Target, a CoA pyrophosphatase from Burkholderiales: MQDNSFLSSSRSPTSADGLLASSAPSRLPRTRLPLGVRPEDVPVVAVDDGLPAIPSAQQSIAALRQHFQAQPVWTPEWVRESDGIDVTPVQAAVLVPIVVRPQPTVLLTRRSAHLKTHSGQVAFPGGKVDPLDASAVATALREAQEEVAIAPRSVEILGQLPGYITGTGFEVVPVVGLIPADLVLQPNPGEVDEIFEVPLSFLLNPANHRHHVFRLGEHERQWLSMPYAAHGKEHFIWGVTASIIRNLYRFLQAPV

Starting design, a 63-residue minibinder: MEYEEDGAKIKLERRGSALVEYKGELLYVPDKEEVPAEALSEEERRELARRALRRVKEHIRRR

Folding the sequences together gives this model.
């Protein structure tokens, strides 16, 4: 059992190793969880209740615009999955939709149970780069329109976060945008089972960020989760989606 | 698209923003202009990489 590896990298912090493939040798393909083991059932090993939440004044729509306009240099925490493989990833993008409300929220989806990858997971709208896409912004907007009917012209693009390399061989560029609260959204059947909103303040409070470690043989996977309960439902935000949100947190902490 | 310059490793992203590994730190340099890195010549991409590194060096100096 690899007890020291978790302690030395308990939050999978970004370091010089993040730009290169892990400083460790190339890893074996990702290990799937055993039958009957769900990611939410893997024990929490740490909660970041010692880290400061982003103050409410710095989460306003105006403050978000200012931060992205300032374009600070900053240290991302997550640029790849902790147990990744060294391959040339397929390019993808997601829209990170911040809903313009007095208390801003983040729009998320639950992927259809019938999809081949990441089925049933909480995710931002998004997908693979199409040959006709001129940019990651174009990909994110096209996929968001297809999946949840967000009109591209209704989105105010603020900027993007660093690409994140998934364990399934994708490099996902998160594109952050503002959407009006009064948009009429429609989940595209077959792609999206559910659309929901999570308060930005919940997501930007590390007391809600949980660390998980799963070990199988000599392999170790670690991930963040941010479980959110509302309206009689529980949404398990984790993995890639949680890592993108954690990077947003670190970006907003960067001095401007 | 990865470059090495002056002791740094620089990965340009699709929009021309960059991840920069320099002096044991990983830093992200955002790009205000939407210029796809793939639409640029190799010389232009190297200039973007050098510019990203200059921004990282300035950032470290100001800390």
């Amino acid at each position: 059992m690899q007890d020291n590896s978790f302690l030395s990298s308990s939050r999978s912090p970004t370091s010089a190793d993040g730009l290169l493939a892990s400083s460790a040798p190339s890893r074996l393909p990702r290990t799937r969880l055993p039958l009957g083991v769900r990611p939410e059932d893997v024990p929490v090993v740490a909660v970041d209740d010692g880290l400061p939440a982003i103050p409410s004044a710095q989460q306003s729509i105006a403050a978000l615009r200012q931060h992205f306009q300032a374009q600070p240099v900053w240290t991302p925490e997550w640029v790849r999955e902790s147990d990744g493989i060294d391959v040339t990833p397929v390019q993808a993008a997601v829209l990170v939709p911040i809903v313009v409300r007095p208390q801003p929220t983040v729009l998320l989806t639950r992927r259809s149970a019938h999809l081949k990858t990441h089925s049933g997971q909480v995710a931002f709208p998004g997908g693979k780069v199409d040959p006709l896409d001129a940019s990651a912004v174009a990909t994110a907007l096209r996929e968001a329109q297809e999946e949840v009917a967000i009109a591209p012209r209704s989105v105010e693009i603020l900027g993007q976060l660093p690409g994140y390399i998934t364990g399934t061989g994708f490099e996902v560029v998160p594109v952050v945008g503002l959407i009006p609260a009064d948009l009429v959204l429609q989940p595209n059947p077959g792609e999206v089972d559910e659309i929901f909103e999570v308060p930005l303040s919940f997501l930007l409070n590390p007391a809600n960020h949980r660390h998980h470690v799963f070990r199988l043989g000599e392999h170790e996977r670690q991930w963040l989760s941010m479980p959110y309960a509302a309206h009689g439902k529980e949404h398990f935000i984790w993995g890639v989606t949680a890592s993108i949100i954690r990077n947003l947190y670190r970006f907003l902490q960067a001095p401007v | 698209m990865e470059y090495e310059e002056d002791g740094a490793k620089i990965k340009l992203e699709r929009r021309g923003s960059a991840l920069v590994e320099y002096k044991g730190e990983l830093l992200y340099v955002p790009d205000k202009e939407e210029v796809p890195a793939e639409a640029l010549s190799e010389e232009e991409r190297r200039e973007l990489a050098r510019r990203a590194l200059r921004r990282v060096k300035e950032h470290i100096r100001r800390r």

The site lay mostly on the target's loops. The binder's fourth strand ran along target residues Q71 to P76, its second strand and the following loop faced Q160 to G163 and E171, and other side chains reached the target's L19, L20 and V79. All structures and binding outcomes here were computed, and none was measured. Each mutant was built on the best design so far, called the reference, and compared with it.

With L27T+Y28L, predicted binding fell sharply. Both positions sat in the binder's fourth strand, where L27 had rested on target V73. Y28 had shared a backbone hydrogen bond with target W74 and packed against W74, P76, L161 and P162. The mutant had no reliable pose. Smaller side chains may have left this nonpolar surface poorly covered, though either mutation could have been responsible.

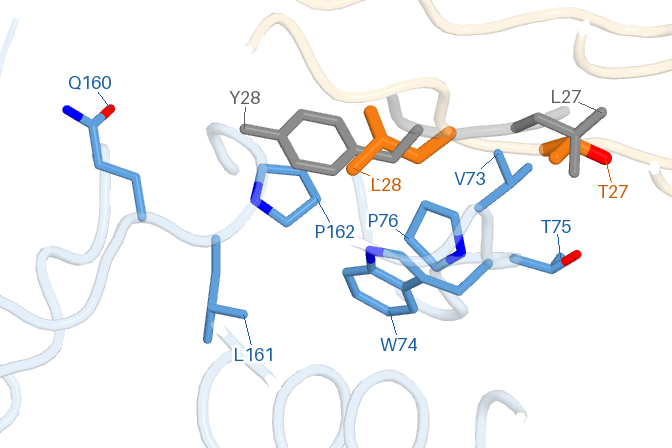
L27T+Y28L near target V73, W74, P76 and P162, with old side chains gray, new ones orange and target residues blue. The close-ups each come from a single predicted structure, whose polar contacts are dashed; a bond that most other predictions lack is treated as absent in the text.

In the modelled complex, K11Y bound about as favorably as the reference. The lysine, on the second strand, had formed a salt bridge with target E171, while the tyrosine lay against target L19 and L20. Binder L26 also lost touch with target L19. The new packing may have offset these losses, or the salt bridge may have been worth little.

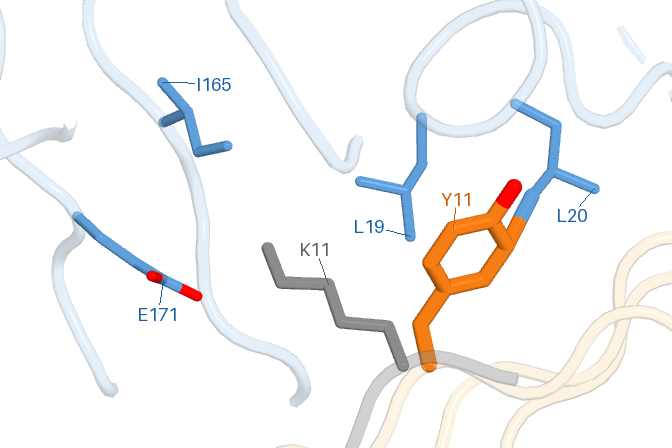
K11Y with target L19, L20, I165 and E171.

E13H+R14L was expected to weaken binding. Binder E13, on the second strand, had packed on target P162 and hydrogen-bonded to the backbone of G163, despite lying near the like-charged E171. Histidine only grazed G163 and E171. In the adjoining loop, R14 had barely reached the target and leucine made no steady contact. Losing the hydrogen bond plausibly cost more than easing the repulsion gained.

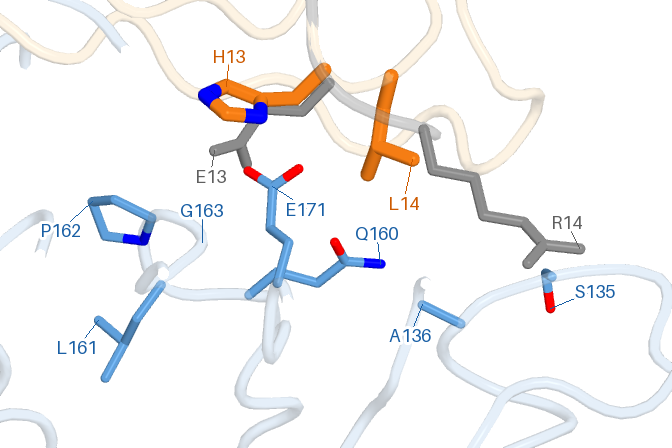
E13H+R14L with target P162, G163 and E171.

G24W+P30D came out as a far looser binder in the prediction, with no dependable pose. These loop positions flanked the binder's fourth strand: G24 had brushed target A16, and P30 had packed on target Q71 and P72. Glycine permits tight turns and proline stiffens a loop, so either replacement could have disturbed the strand between them.

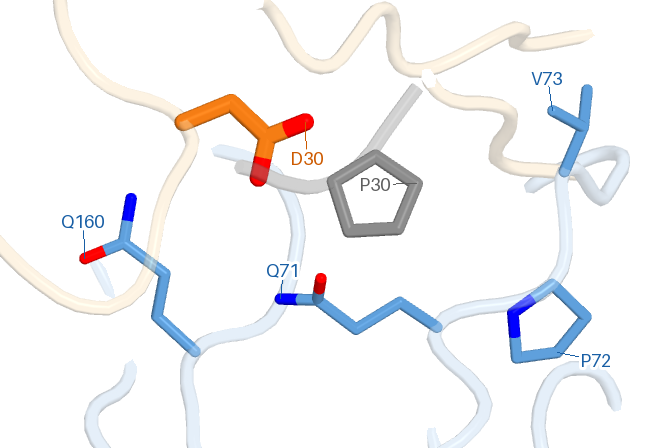
P30D, laid onto the earlier design's pose, with target Q71, P72 and V73.

E2F made for a better predicted binder and became the reference. The glutamate, on the first strand, had made no steady contact, whereas phenylalanine lightly touched target L20 and S22. Such faint contact hardly explained the gain, although reaching this loop or removing a negative charge may have helped.

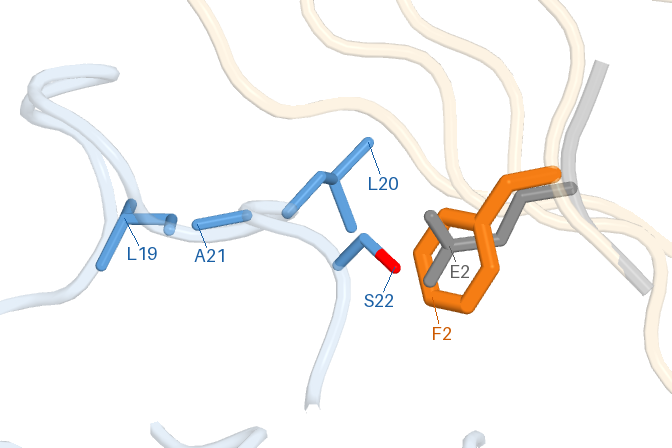
E2F beside target L19, L20, A21 and S22.

K11R seemed to do nothing to computed binding. Arginine kept the positive charge, yet it packed on target L20 and gave up the salt bridge to E171. As with tyrosine, the design tolerated losing that pairing.

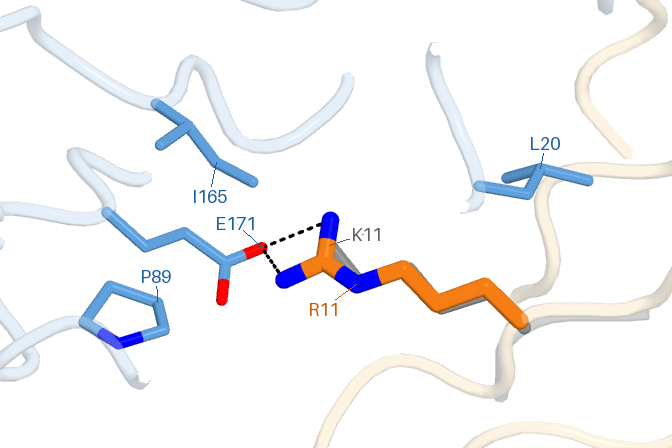
K11R with target L20, I165 and E171.

Modelled binding moved downward with D31L. In the loop after the binder's fourth strand, D31 had made a hydrogen bond through its backbone to target Q71. Leucine had no steady contact, although binder R15 picked up contacts with target A134 and S135. A greasy side chain with nothing to pack against may have suited this loop poorly.

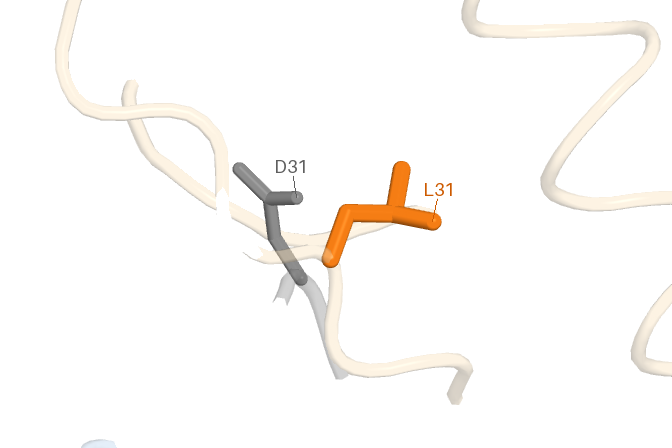
D31L, with no target residue close enough to be drawn.

The Y28R+H59Y mutant bound far less favorably than the reference in the model, and no trustworthy pose emerged. Binder H59, on the helix, had packed on target V73, and tyrosine may have been too bulky there. At position 28, arginine put a flexible, charged side chain where a ring had lain against target W74, P76 and P162, probably a poor match.

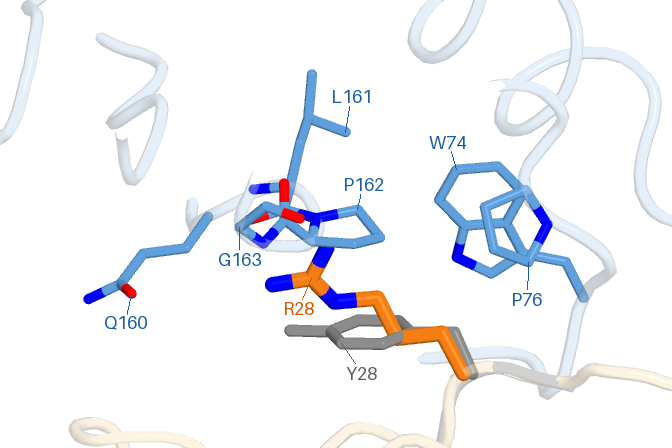
Y28R, laid onto the earlier design's pose, with target W74, P76, L161 and P162.

There was reason to expect much weaker binding from E25F+Y28V, which also lacked a convincing pose. Binder E25, on the fourth strand, had held no steady target contact, so suspicion fell mainly on position 28. Valine suits a strand but is probably too short to span from target W74 to P162.

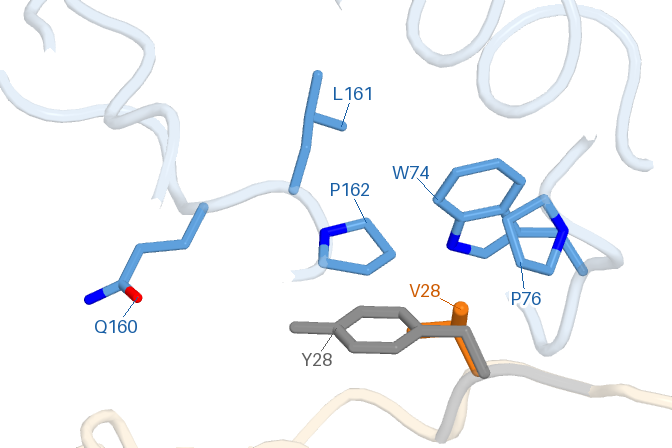
Y28V with target W74, P76, L161 and P162.

Y28A+D31Y was predicted to bind far more loosely. Alanine kept the backbone hydrogen bond to target W74 and still touched W74 and P76, but no longer reached P162. Tyrosine at 31 only skimmed target Q71, and binder L26 lost its backbone bond to target T75. Backbone pairing at 28 thus appeared insufficient. Every mutant lacking Y28 fared very badly, though each carried a second mutation.

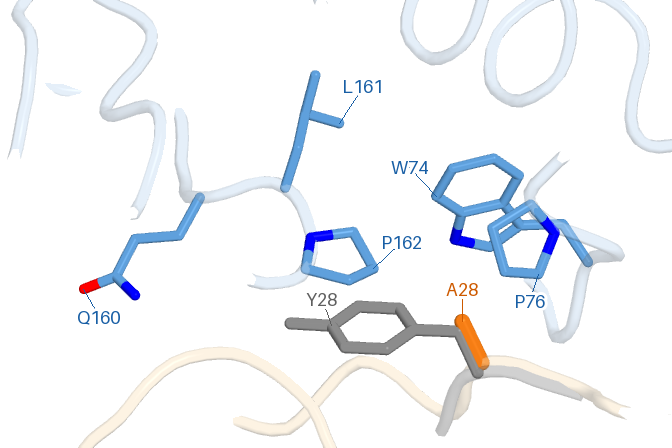
Y28A with target W74, P76, L161 and P162.

R15K+L19Y made for a worse binder in the model. Binder R15 had packed on target Q160, and lysine merely brushed that stretch. On the binder's third strand, tyrosine at 19 kept the leucine's contact with target V79 and added target L19 and P76. However, binder E13 lost its hydrogen bond to G163, K11 its salt bridge and L26 its packing on V79. The larger ring may have displaced its neighbors.

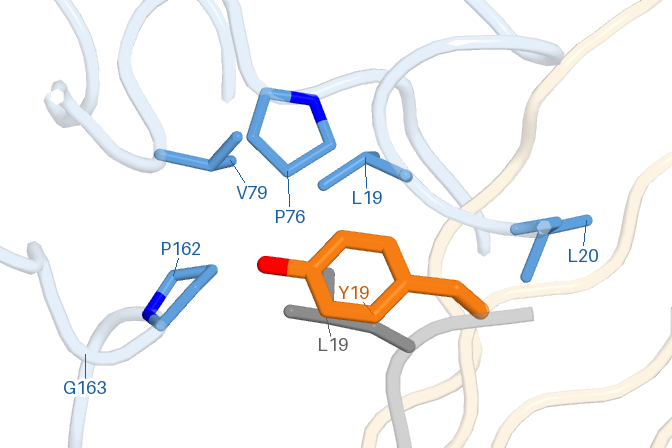
L19Y with target L19, L20, P76 and V79.

L26E seemed to hurt predicted binding. This fourth-strand leucine had packed on target L19, L20 and V79, with a backbone hydrogen bond to T75. Glutamate exchanged all of that for a salt bridge with target R80. The ion pair apparently could not repay the lost nonpolar packing and backbone bond.

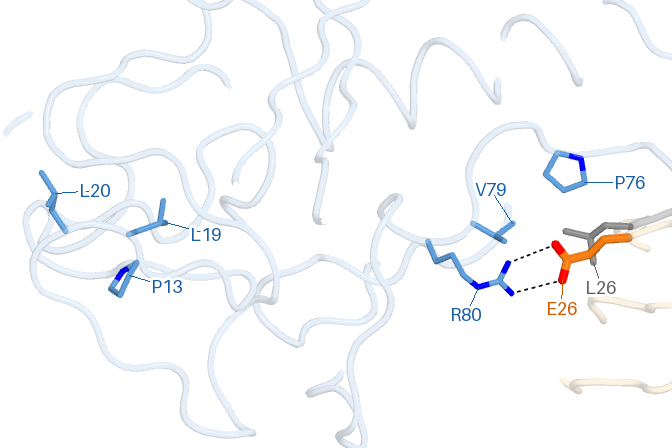
L26E with target L19, L20, V79 and R80.

Computed binding moved upward with R15H+D31R, and this mutant became the reference. Histidine kept the arginine's packing on target Q160 and added a hydrogen bond to it. Binder E34 also bonded to Q160, and Y28 packed on target L161. Arginine at 31 barely met target Q71, so losing the backbone bond there was not enough to explain the D31L result. The contacts pointed to H15, but neither mutation was tested alone.

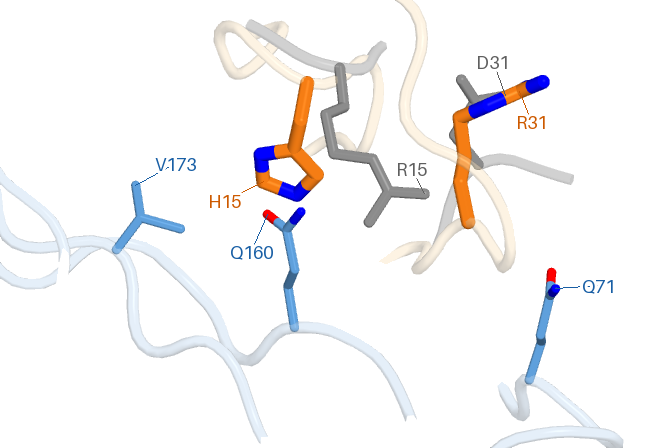
R15H+D31R with target Q71, Q160 and V173.

In the modelled complex, V29F+V56F bound less favorably than the reference. Phenylalanine at 29, on the fourth strand, packed on target V73 just as valine had, while on the helix F56 lost the valine's slight touch of V73. Binder L26 slipped off target V79, and L27 off T75. The added bulk may have shifted the strand.

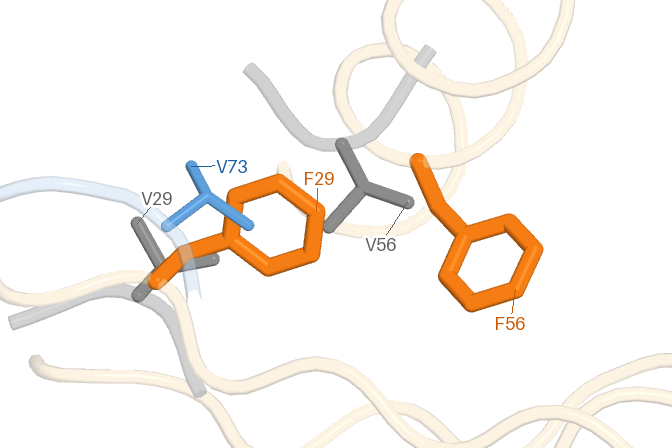
V29F+V56F with target V73.

F2R+E34D was expected to leave binding about the same. In the reference, binder F2 packed on target L20 and A21. Arginine instead hydrogen-bonded to the L20 backbone and S23, and packed on S22 and S23. In the binder's loop, the shorter aspartate at 34 lost the hydrogen bond to target Q160. The effects may have cancelled, but position 2 did not appear to require a ring.

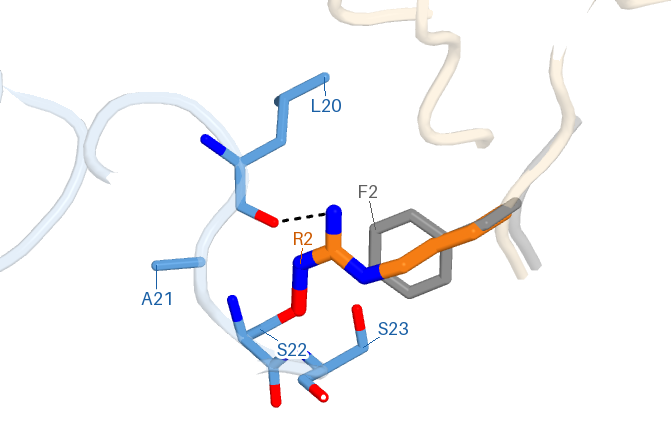
F2R with target L20, A21, S22 and S23.

The best design overall carried E2F+R15H+D31R and was predicted, with a confident interface, to bind better than the start: MFYEEDGAKIKLERHGSALVEYKGELLYVPRKEEVPAEALSEEERRELARRALRRVKEHIRRR

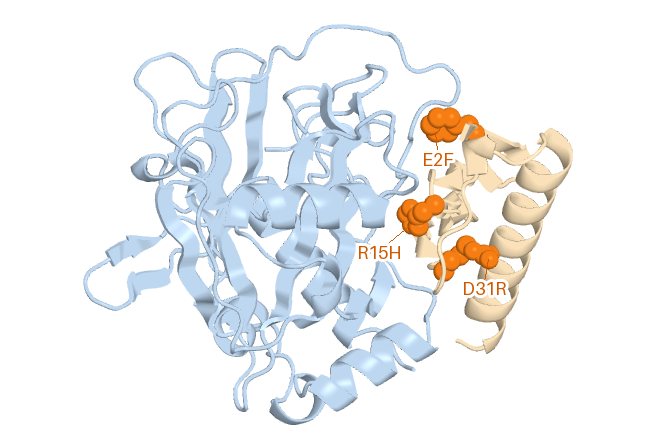
The final complex, with the target pale blue, the binder pale orange and side chains that differ from the start as orange spheres.

For this target, the predictions favor a binder strand paired through its backbone with the target's W74 and T75. Tyrosine at binder position 28 appears central, spanning target W74, P76, L161 and P162. Around it, they favor leucine at 26 against target V79, the original L27, V29 and H59 against V73, and proline at 30 against Q71 and P72, though of these only L26 was changed alone.

At the edges, they favor glutamate at binder position 13 bonding to the target's G163 backbone, histidine at 15 bonding to Q160 (together with arginine at 31), and a side chain at 2, such as phenylalanine, that reaches the loop around target L20. Position 11 accepted lysine, arginine or tyrosine. They argue against shrinking or charging position 28, trading the packing at 26 for a salt bridge, or placing leucine at 31, and more tentatively against large rings at 19, 24, 29 and 56.